# Side-chain changes in a minibinder against a polymerase beta nucleotidyltransferase domain

The surface that the binder covers is a helical face of a polymerase beta nucleotidyltransferase domain-containing protein from the Parcubacteria group, where nonpolar side chains lie among acidic and polar ones. The 68-residue starting binder meets it with its second and third helices. All structures and effects on binding described here come from computation rather than laboratory measurement.

Target: MEQSDITIIAKSVAKVLRNHEEVLFGYVFGSAATGKRRKGSDVDIAVYLAPERRSEFFDIRLKLLEQLTRTLSKEADVVVLNTASPFLRYVALREGVLAFERSPETRIDFELKALNEYFDYQPVLKQYRARLATPL

Starting binder: QVDWPDFSRRNPAGPAIYLVWQWFLETGNEKYGRAALQLIERLRERHPDPDVEELHELFRRELARAEQ

In silico complex, binder last:
């Protein structure tokens, strides 16, 4: 998958996200970010929302999903990073392409926290994967 | 003089550590210098790597200078 395709998607995503004041930053991630496509390709968008709007996250997610699906002319999925699992947060920062941010410090704080959480679980995960790599 | 693209290929946390460290350098905000140092120390505990040792020394030195 070409890198230019992800750049075009990220620009389109940014146009939507910047019109939503509650969105502090967003990534394009998943198969769209990696360029690997099989069937029923979707665009995965991860957003970090203003924490004080927590009671509205479900509604905000649905509004973003509607607008992004329309703008991209593709099936989109929207993940709210504020409540995502540590694993999903780590995947978003590792594989994600930054599409939009209002302040670098907000995103940097998120990535710092997500990485520290990943390190907190990494010894357990590493031992688990090593056992799976050895014949079961 | 760490080759950050190569380091990042060997260490999935590399890009995030680079980002945090660069933000410290750009702003002087010691919170991020300490955070980057902590991250490199956590990576250092997991496996030997000459670049991790070099970054650890660099981060400690530059942070100590900034805290003066």
């Amino acid at each position: 998958m070409e890198q230019s395709d992800i750049t075009i998607i990220a620009k389109s995503v940014a146009k939507v996200l910047r019109n939503h004041e509650e969105v502090l930053f967003g990534y394009v991630f998943g198969s769209a970010a990696t360029g690997k496509r099989r069937k029923g390709s979707d665009v995965d968008i991860a957003v970090y929302l203003a924490p004080e709007r927590r009671s509205e996250f479900f509604d905000i997610r649905l509004k973003l999903l509607e607008q992004l699906t329309r703008t991209l002319s593709k099936e989109a999925d929207v993940v709210v990073l504020n409540t995502a699992s540590p694993f999903l947060r780590y995947v978003a920062l590792r594989e994600g392409v930054l599409a939009f941010e209002r302040s670098p410090e907000t995103r940097i704080d998120f990535e710092l926290k997500a990485l520290n959480e990943y390190f907190d679980y990494q010894p357990v995960l590493k031992q688990y994967r090593a056992r799976l790599a050895t014949p079961l | 003089q760490v080759d950050w693209p190569d380091f990042s290929r060997r260490n999935p946390a590399g890009p995030a550590i680079y980002l945090v460290w660069q933000w410290f350098l750009e702003t002087g905000n010691e919170k991020y210098g300490r955070a980057a140092l902590q991250l490199i120390e956590r990576l250092r505990e997991r496996h030997p790597d000459p670049d991790v040792e070099e970054l650890h020394e660099l981060f400690r030195r530059e942070l100590a200078r900034a805290e003066q």

Each variant is made from the running best and compared with it. Residues numbered 90 and above belong to the target, and lower numbers to the binder.

## 1. R46M

Carrying R46M, the binder is predicted to attach more firmly. On helix 3, arginine lies against the target's F119 and hydrogen-bonds to its backbone. Methionine gives up that bond but touches both F119 and Q122, suggesting that nonpolar contact is worth more here. The change is carried forward.

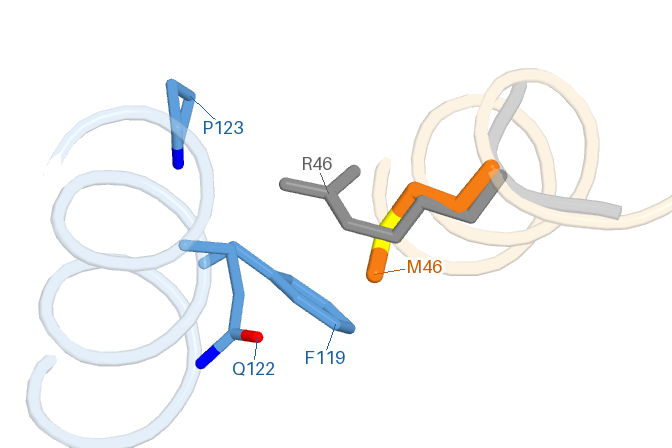
R46M beside F119, Q122 and P123, with the old side chain gray, the new one orange and target residues blue. These views use one predicted model apiece and draw its polar contacts as dashes; the text goes by what most predictions agree on, which may be fewer bonds.

## 2. E67Q

E67Q is roughly neutral for predicted binding. Neither side chain at this helix 4 position keeps contact with the target, so the lost charge probably matters little. E67 stays.

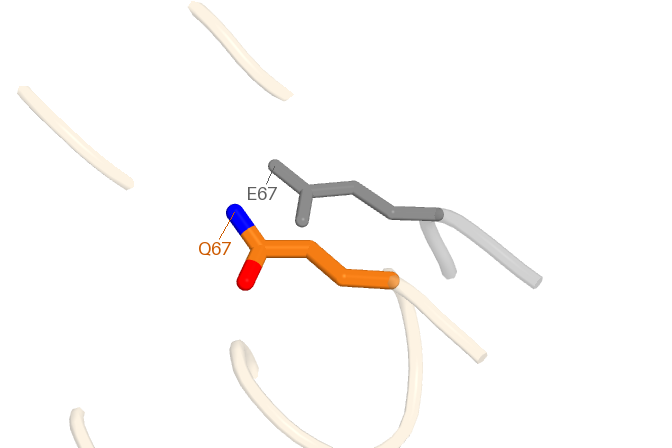
E67Q, with no target residue near enough to draw.

## 3. W23Y

Following W23Y, modelled binding is enhanced. Tryptophan on helix 2 rests against the target's P104, E105 and I108 and hydrogen-bonds to E105. Tyrosine covers the same residues, here without the bond, so the smaller ring may simply fit better. Y23 joins the running best.

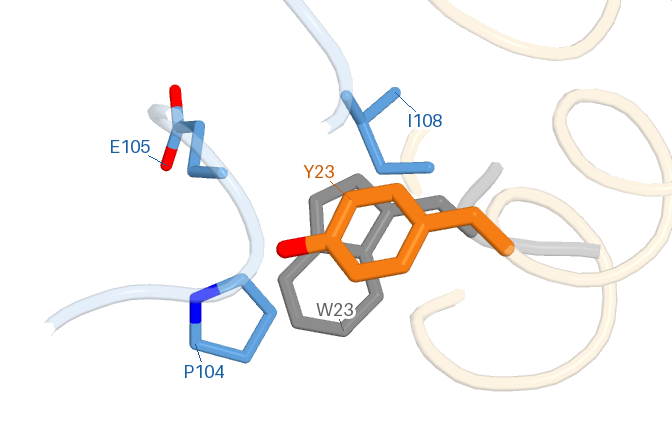
W23Y with target residues P104, E105 and I108.

## 4. M46F

Here M46F keeps predicted binding about steady. In this comparison both side chains touch the target's F119, Q122 and P123, although the binder's A13 loses contact with F119. The site appears to accept either hydrophobic residue, and M46 stays.

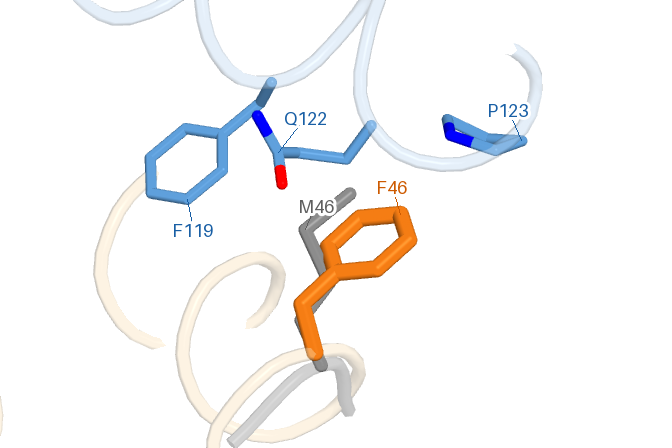
M46F with target residues F119, Q122 and P123.

## 5. P12L

With P12L, the binder is expected to hold less firmly. Proline, in the loop before helix 2, leans on the target's R94. Leucine keeps that contact, reaches Y90 and hydrogen-bonds to it through the backbone. These gains may not repay the loss of proline's rigidity, and P12 is retained.

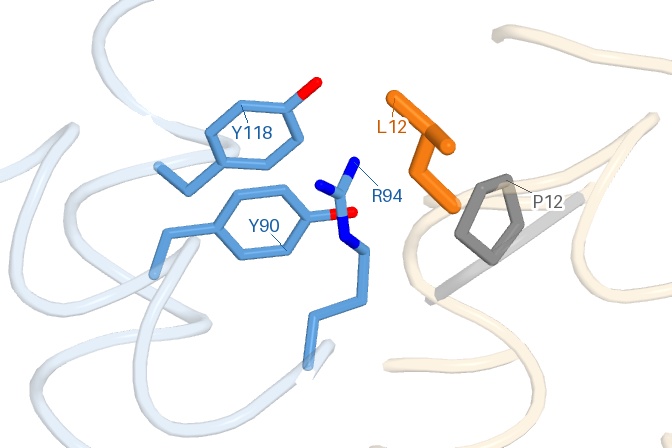
P12L with target residues Y90, R94 and Y118.

## 6. R42Q/M46T

R42Q/M46T is strongly unfavorable for predicted binding, and the binder can no longer be placed reliably. In the running best, R42 on helix 3 hydrogen-bonds to the target's N116, lies against F119 and forms a salt bridge with D120. Glutamine lacks the charge for that bridge, and threonine lacks methionine's reach. Either could be responsible, and both are dropped.

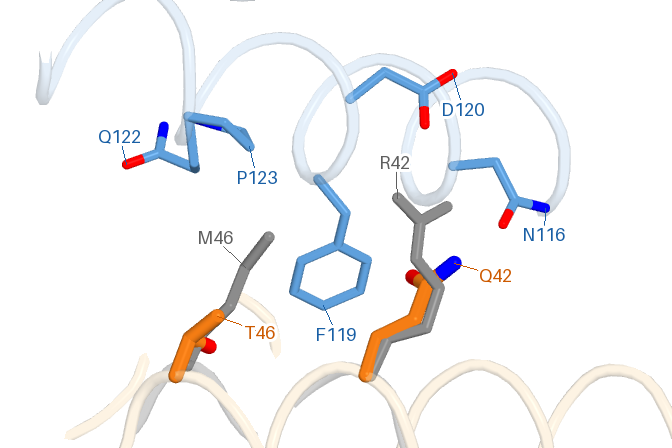
R42Q/M46T laid onto the earlier design's pose, with target residues N116, F119, D120, Q122 and P123.

## 7. Y32L

After Y32L, computed binding is greatly reduced, with no dependable placement on the target. Tyrosine on helix 3 hydrogen-bonds to the target's E105 and D109 while contacting I108 and L112. Leucine has neither ring nor hydroxyl, so it probably cannot serve this mixed acidic and nonpolar patch. Y32 remains.

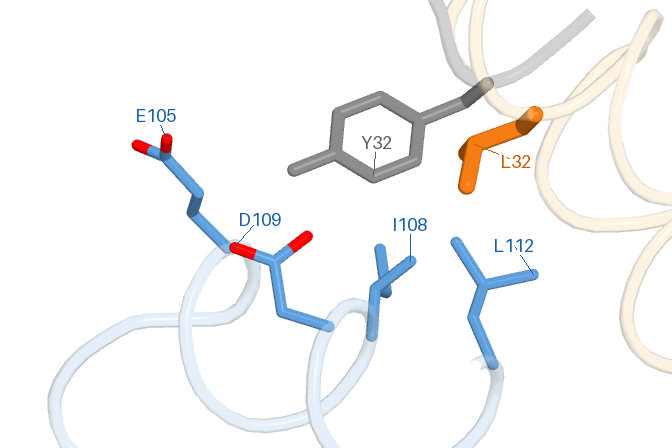
Y32L with target residues E105, I108, D109 and L112.

## 8. P12V

P12V lowers predicted binding. Valine only grazes the target's Y90 and R94, where proline sits against R94. Looser contact and a freer loop may both contribute, and the change is discarded.

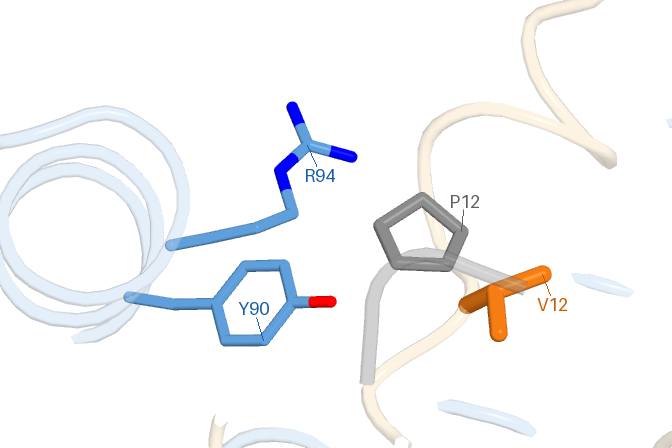
P12V with target residues Y90 and R94.

## 9. A13N

Carrying A13N, the binder is predicted to attach less firmly. Alanine on helix 2 touches the target's Y90 and F119, and its backbone hydrogen-bonds to Y90. Asparagine keeps both neighbors and also bonds to Y90, so the contacts do not explain the decline. Space may be tight, and A13 stays.

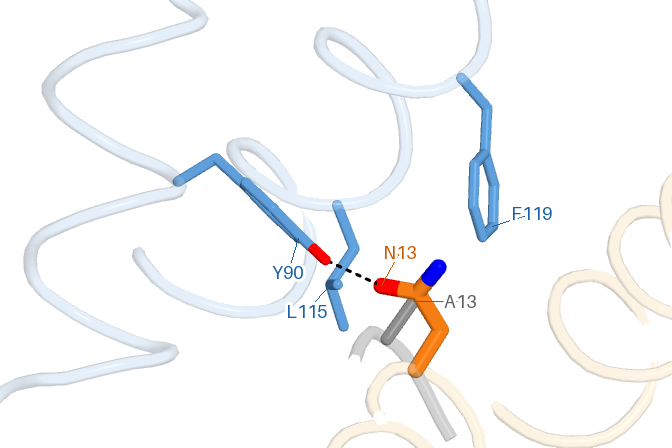
A13N with target residues Y90, L115 and F119.

## 10. P12K

P12K is markedly unfavorable for modelled binding. Lysine still contacts the target's R94, while the binder's L39 loses contact with N116. A positive charge beside arginine may compound the loss of loop rigidity. Proline is kept.

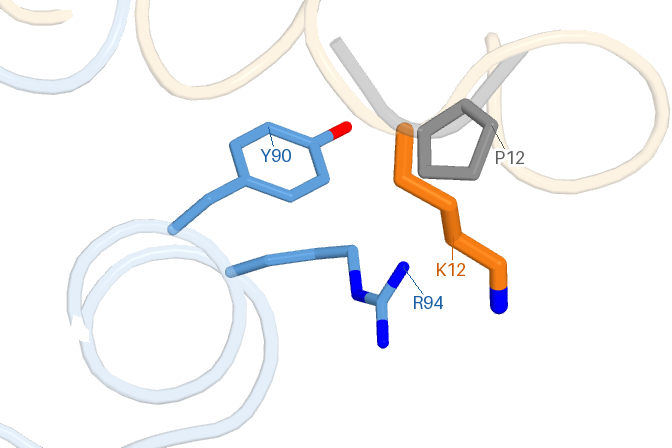
P12K with target residues Y90 and R94.

## 11. A13W

Following A13W, predicted binding is reduced. Tryptophan hydrogen-bonds to the target's Y90 and adds Y118 to alanine's contacts with Y90 and F119. Since asparagine also fares worse, the position seems to prefer a small side chain to extra contact. The change is dropped.

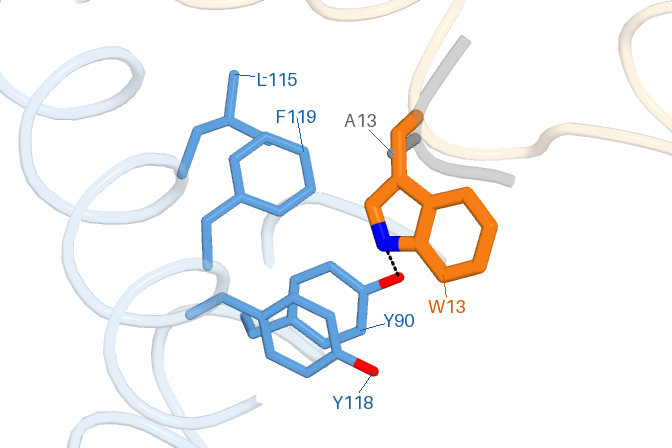
A13W with target residues Y90, L115, Y118 and F119.

## 12. I17Y

Here I17Y lowers computed binding sharply. Both side chains contact the target's F119 from helix 2, but the interface rearranges. The binder's S8, P12 and Y23 gain hydrogen bonds, while Y32 loses its bond to E105, P12 leaves R94 and L39 leaves N116. The bulky ring may shift the binder's seating, and I17 is retained.

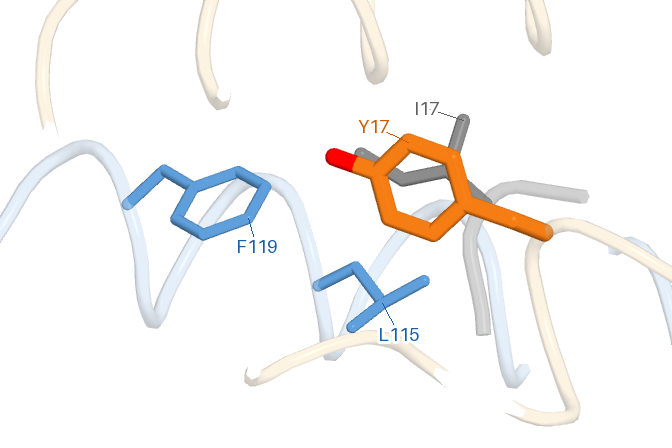
I17Y with target residues L115 and F119.

## 13. P12Y/V20M

With P12Y/V20M, the binder is expected to hold far less firmly. Tyrosine merely brushes the target's Y90 and R94, while methionine on helix 2 adds I108 to valine's contact with L112. Although Y23 and Y32 gain contacts with E105, A13 and I17 lose F119 and A16 loses L115, as though part of helix 2 lifts away. This variant cannot separate the changes, and neither is kept.

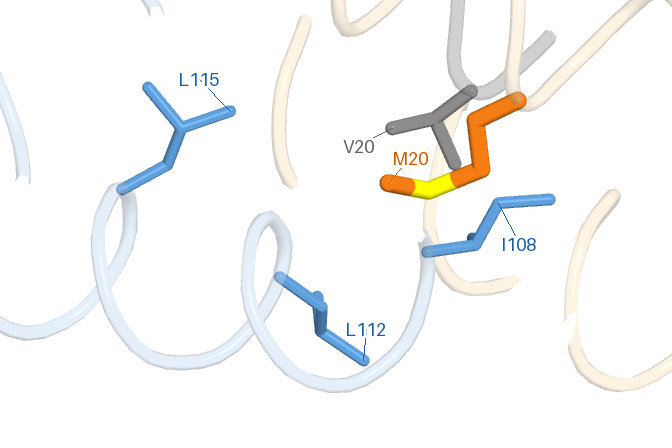
The V20M change with target residues I108, L112 and L115.

## 14. R42Y/M46R

R42Y/M46R is strongly unfavorable for predicted binding and leaves the binder's position uncertain. Tyrosine cannot form R42's salt bridge with the target's D120, and arginine at 46 undoes an earlier gain. The starting design accommodates R46, which casts suspicion on R42Y without isolating it. Both are discarded.

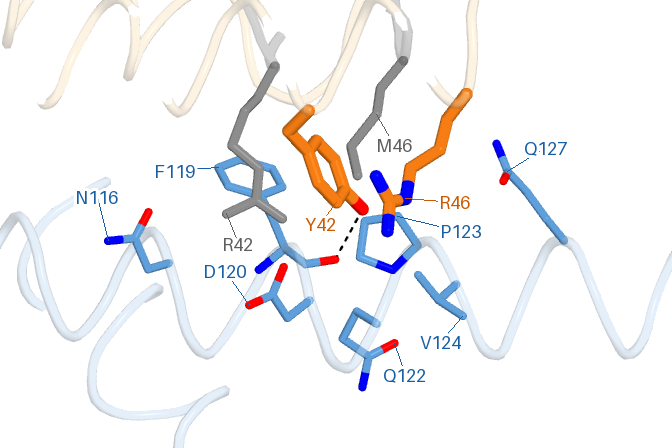
R42Y/M46R with target residues N116, F119, D120, Q122, P123, V124 and Q127.

## 15. L19I

Following L19I, modelled binding is enhanced. Leucine on helix 2 only skims the target's I108, and isoleucine lightly meets R107, I108 and E111, while A13 loses contact with F119. Such faint contacts leave the gain unexplained. I19 enters the running best.

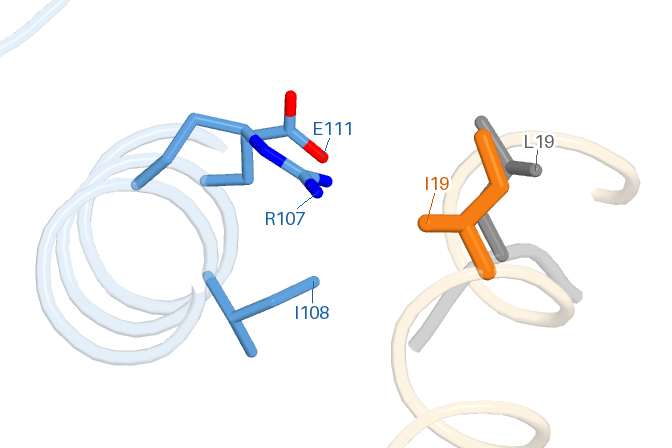
L19I with target residues R107, I108 and E111.

## 16. L43H

L43H lowers predicted binding considerably. Leucine on helix 3 rests against the target's F119, whereas the more polar histidine keeps no lasting target contact. Lost nonpolar cover probably outweighs a new contact between Y32 and E105. L43 stays.

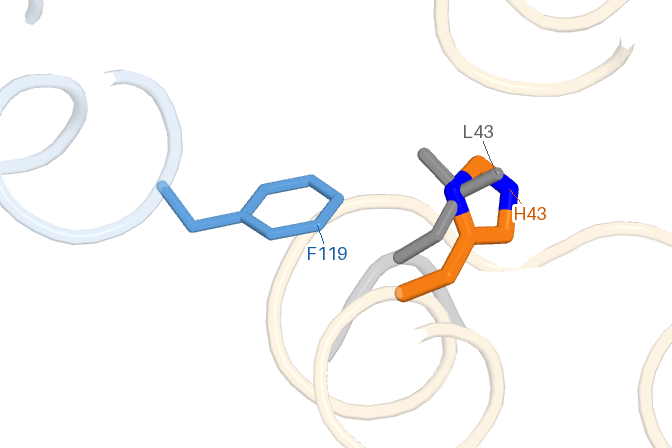
L43H with target residue F119.

## 17. I17V/I19R

Carrying I17V/I19R, the binder is predicted to attach more firmly. Valine gives up the target's F119 and just brushes L115. Arginine replaces faint contacts with a salt bridge to E111 and a hydrogen bond to the backbone of L93, despite the like charge of R107 nearby. A13 regains F119, and L39 loses N116. The new polar bonds are a plausible cause, but neither change is tested alone. Both are carried forward.

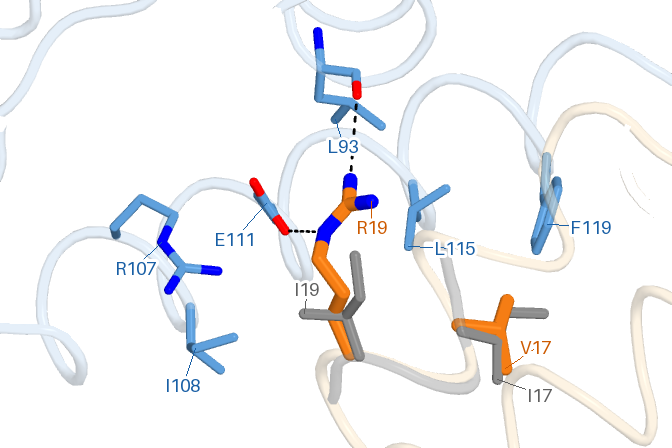
I17V/I19R with target residues L93, R107, I108, E111, L115 and F119.

## 18. V20M

V20M alone is unfavorable for computed binding. Valine now touches the target's I108; methionine touches L112 as well, and the binder's K31 gains a salt bridge to D109. The decline despite added contacts may reflect crowding by the longer side chain. V20 remains.

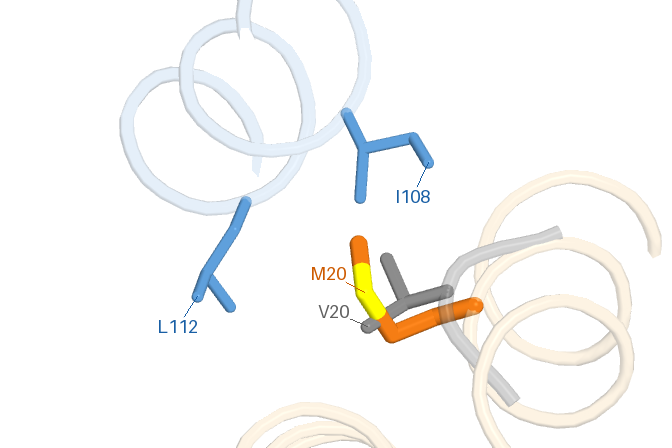
V20M with target residues I108 and L112.

## 19. R19E/A35G

After R19E/A35G, predicted binding is greatly reduced. Glutamate pairs with the target's R107 but forfeits the bonds to E111 and L93. Glycine loses most of alanine's contact with L112 and may loosen helix 3. K31 and Y32 gain polar bonds, while A13 loses F119. The two effects cannot be separated, and neither change is kept.

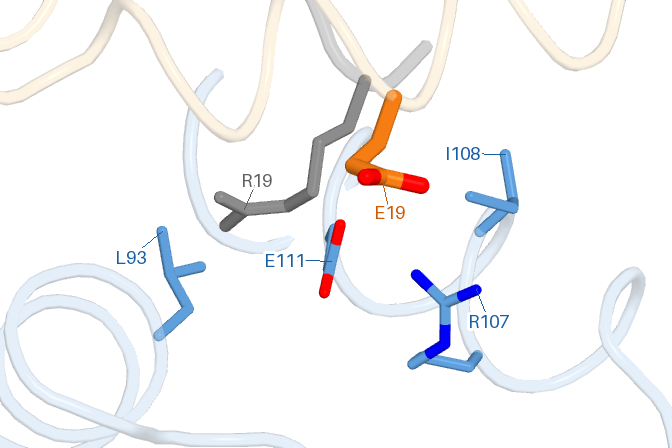
The R19E change with target residues L93, R107, I108 and E111.

## The final design and what the target wants

The best design overall is variant 17, which carries I17V/L19R/W23Y/R46M relative to the start. It is predicted to bind far better than the starting binder, with a confidently modelled interface.

Final binder: QVDWPDFSRRNPAGPAVYRVWQYFLETGNEKYGRAALQLIERLREMHPDPDVEELHELFRRELARAEQ

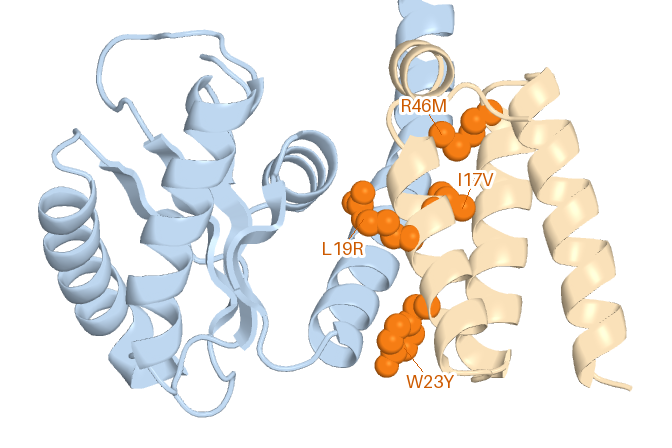
The final complex, with the target pale blue, the binder pale orange and side chains that differ from the start as orange spheres.

The predictions favor nonpolar cover for the target's I108, L112, L115 and F119. The binder's L39, L43 and M46 gather around F119, with phenylalanine about as good as methionine at 46. A35 meets L112, A16 meets L115, and a compact V20 meets I108.

Around this core, the predictions favor polar groups matched to the target's acids. Y32 bonds to D109, and Y23, preferred over tryptophan, bonds to E105 in the final model. R42 pairs with D120 and R19 with E111, although evidence for both arginines comes only from paired changes. Near the target's R94 and Y90, proline at 12 and alanine at 13 outperform every replacement tried.

The models argue against added bulk at 13, 17 and 20, a positive charge at 12, histidine at 43 and leucine at 32. Extra contacts often accompany weaker predicted binding, so this surface appears to reward side chains that fit over those that simply touch more of it.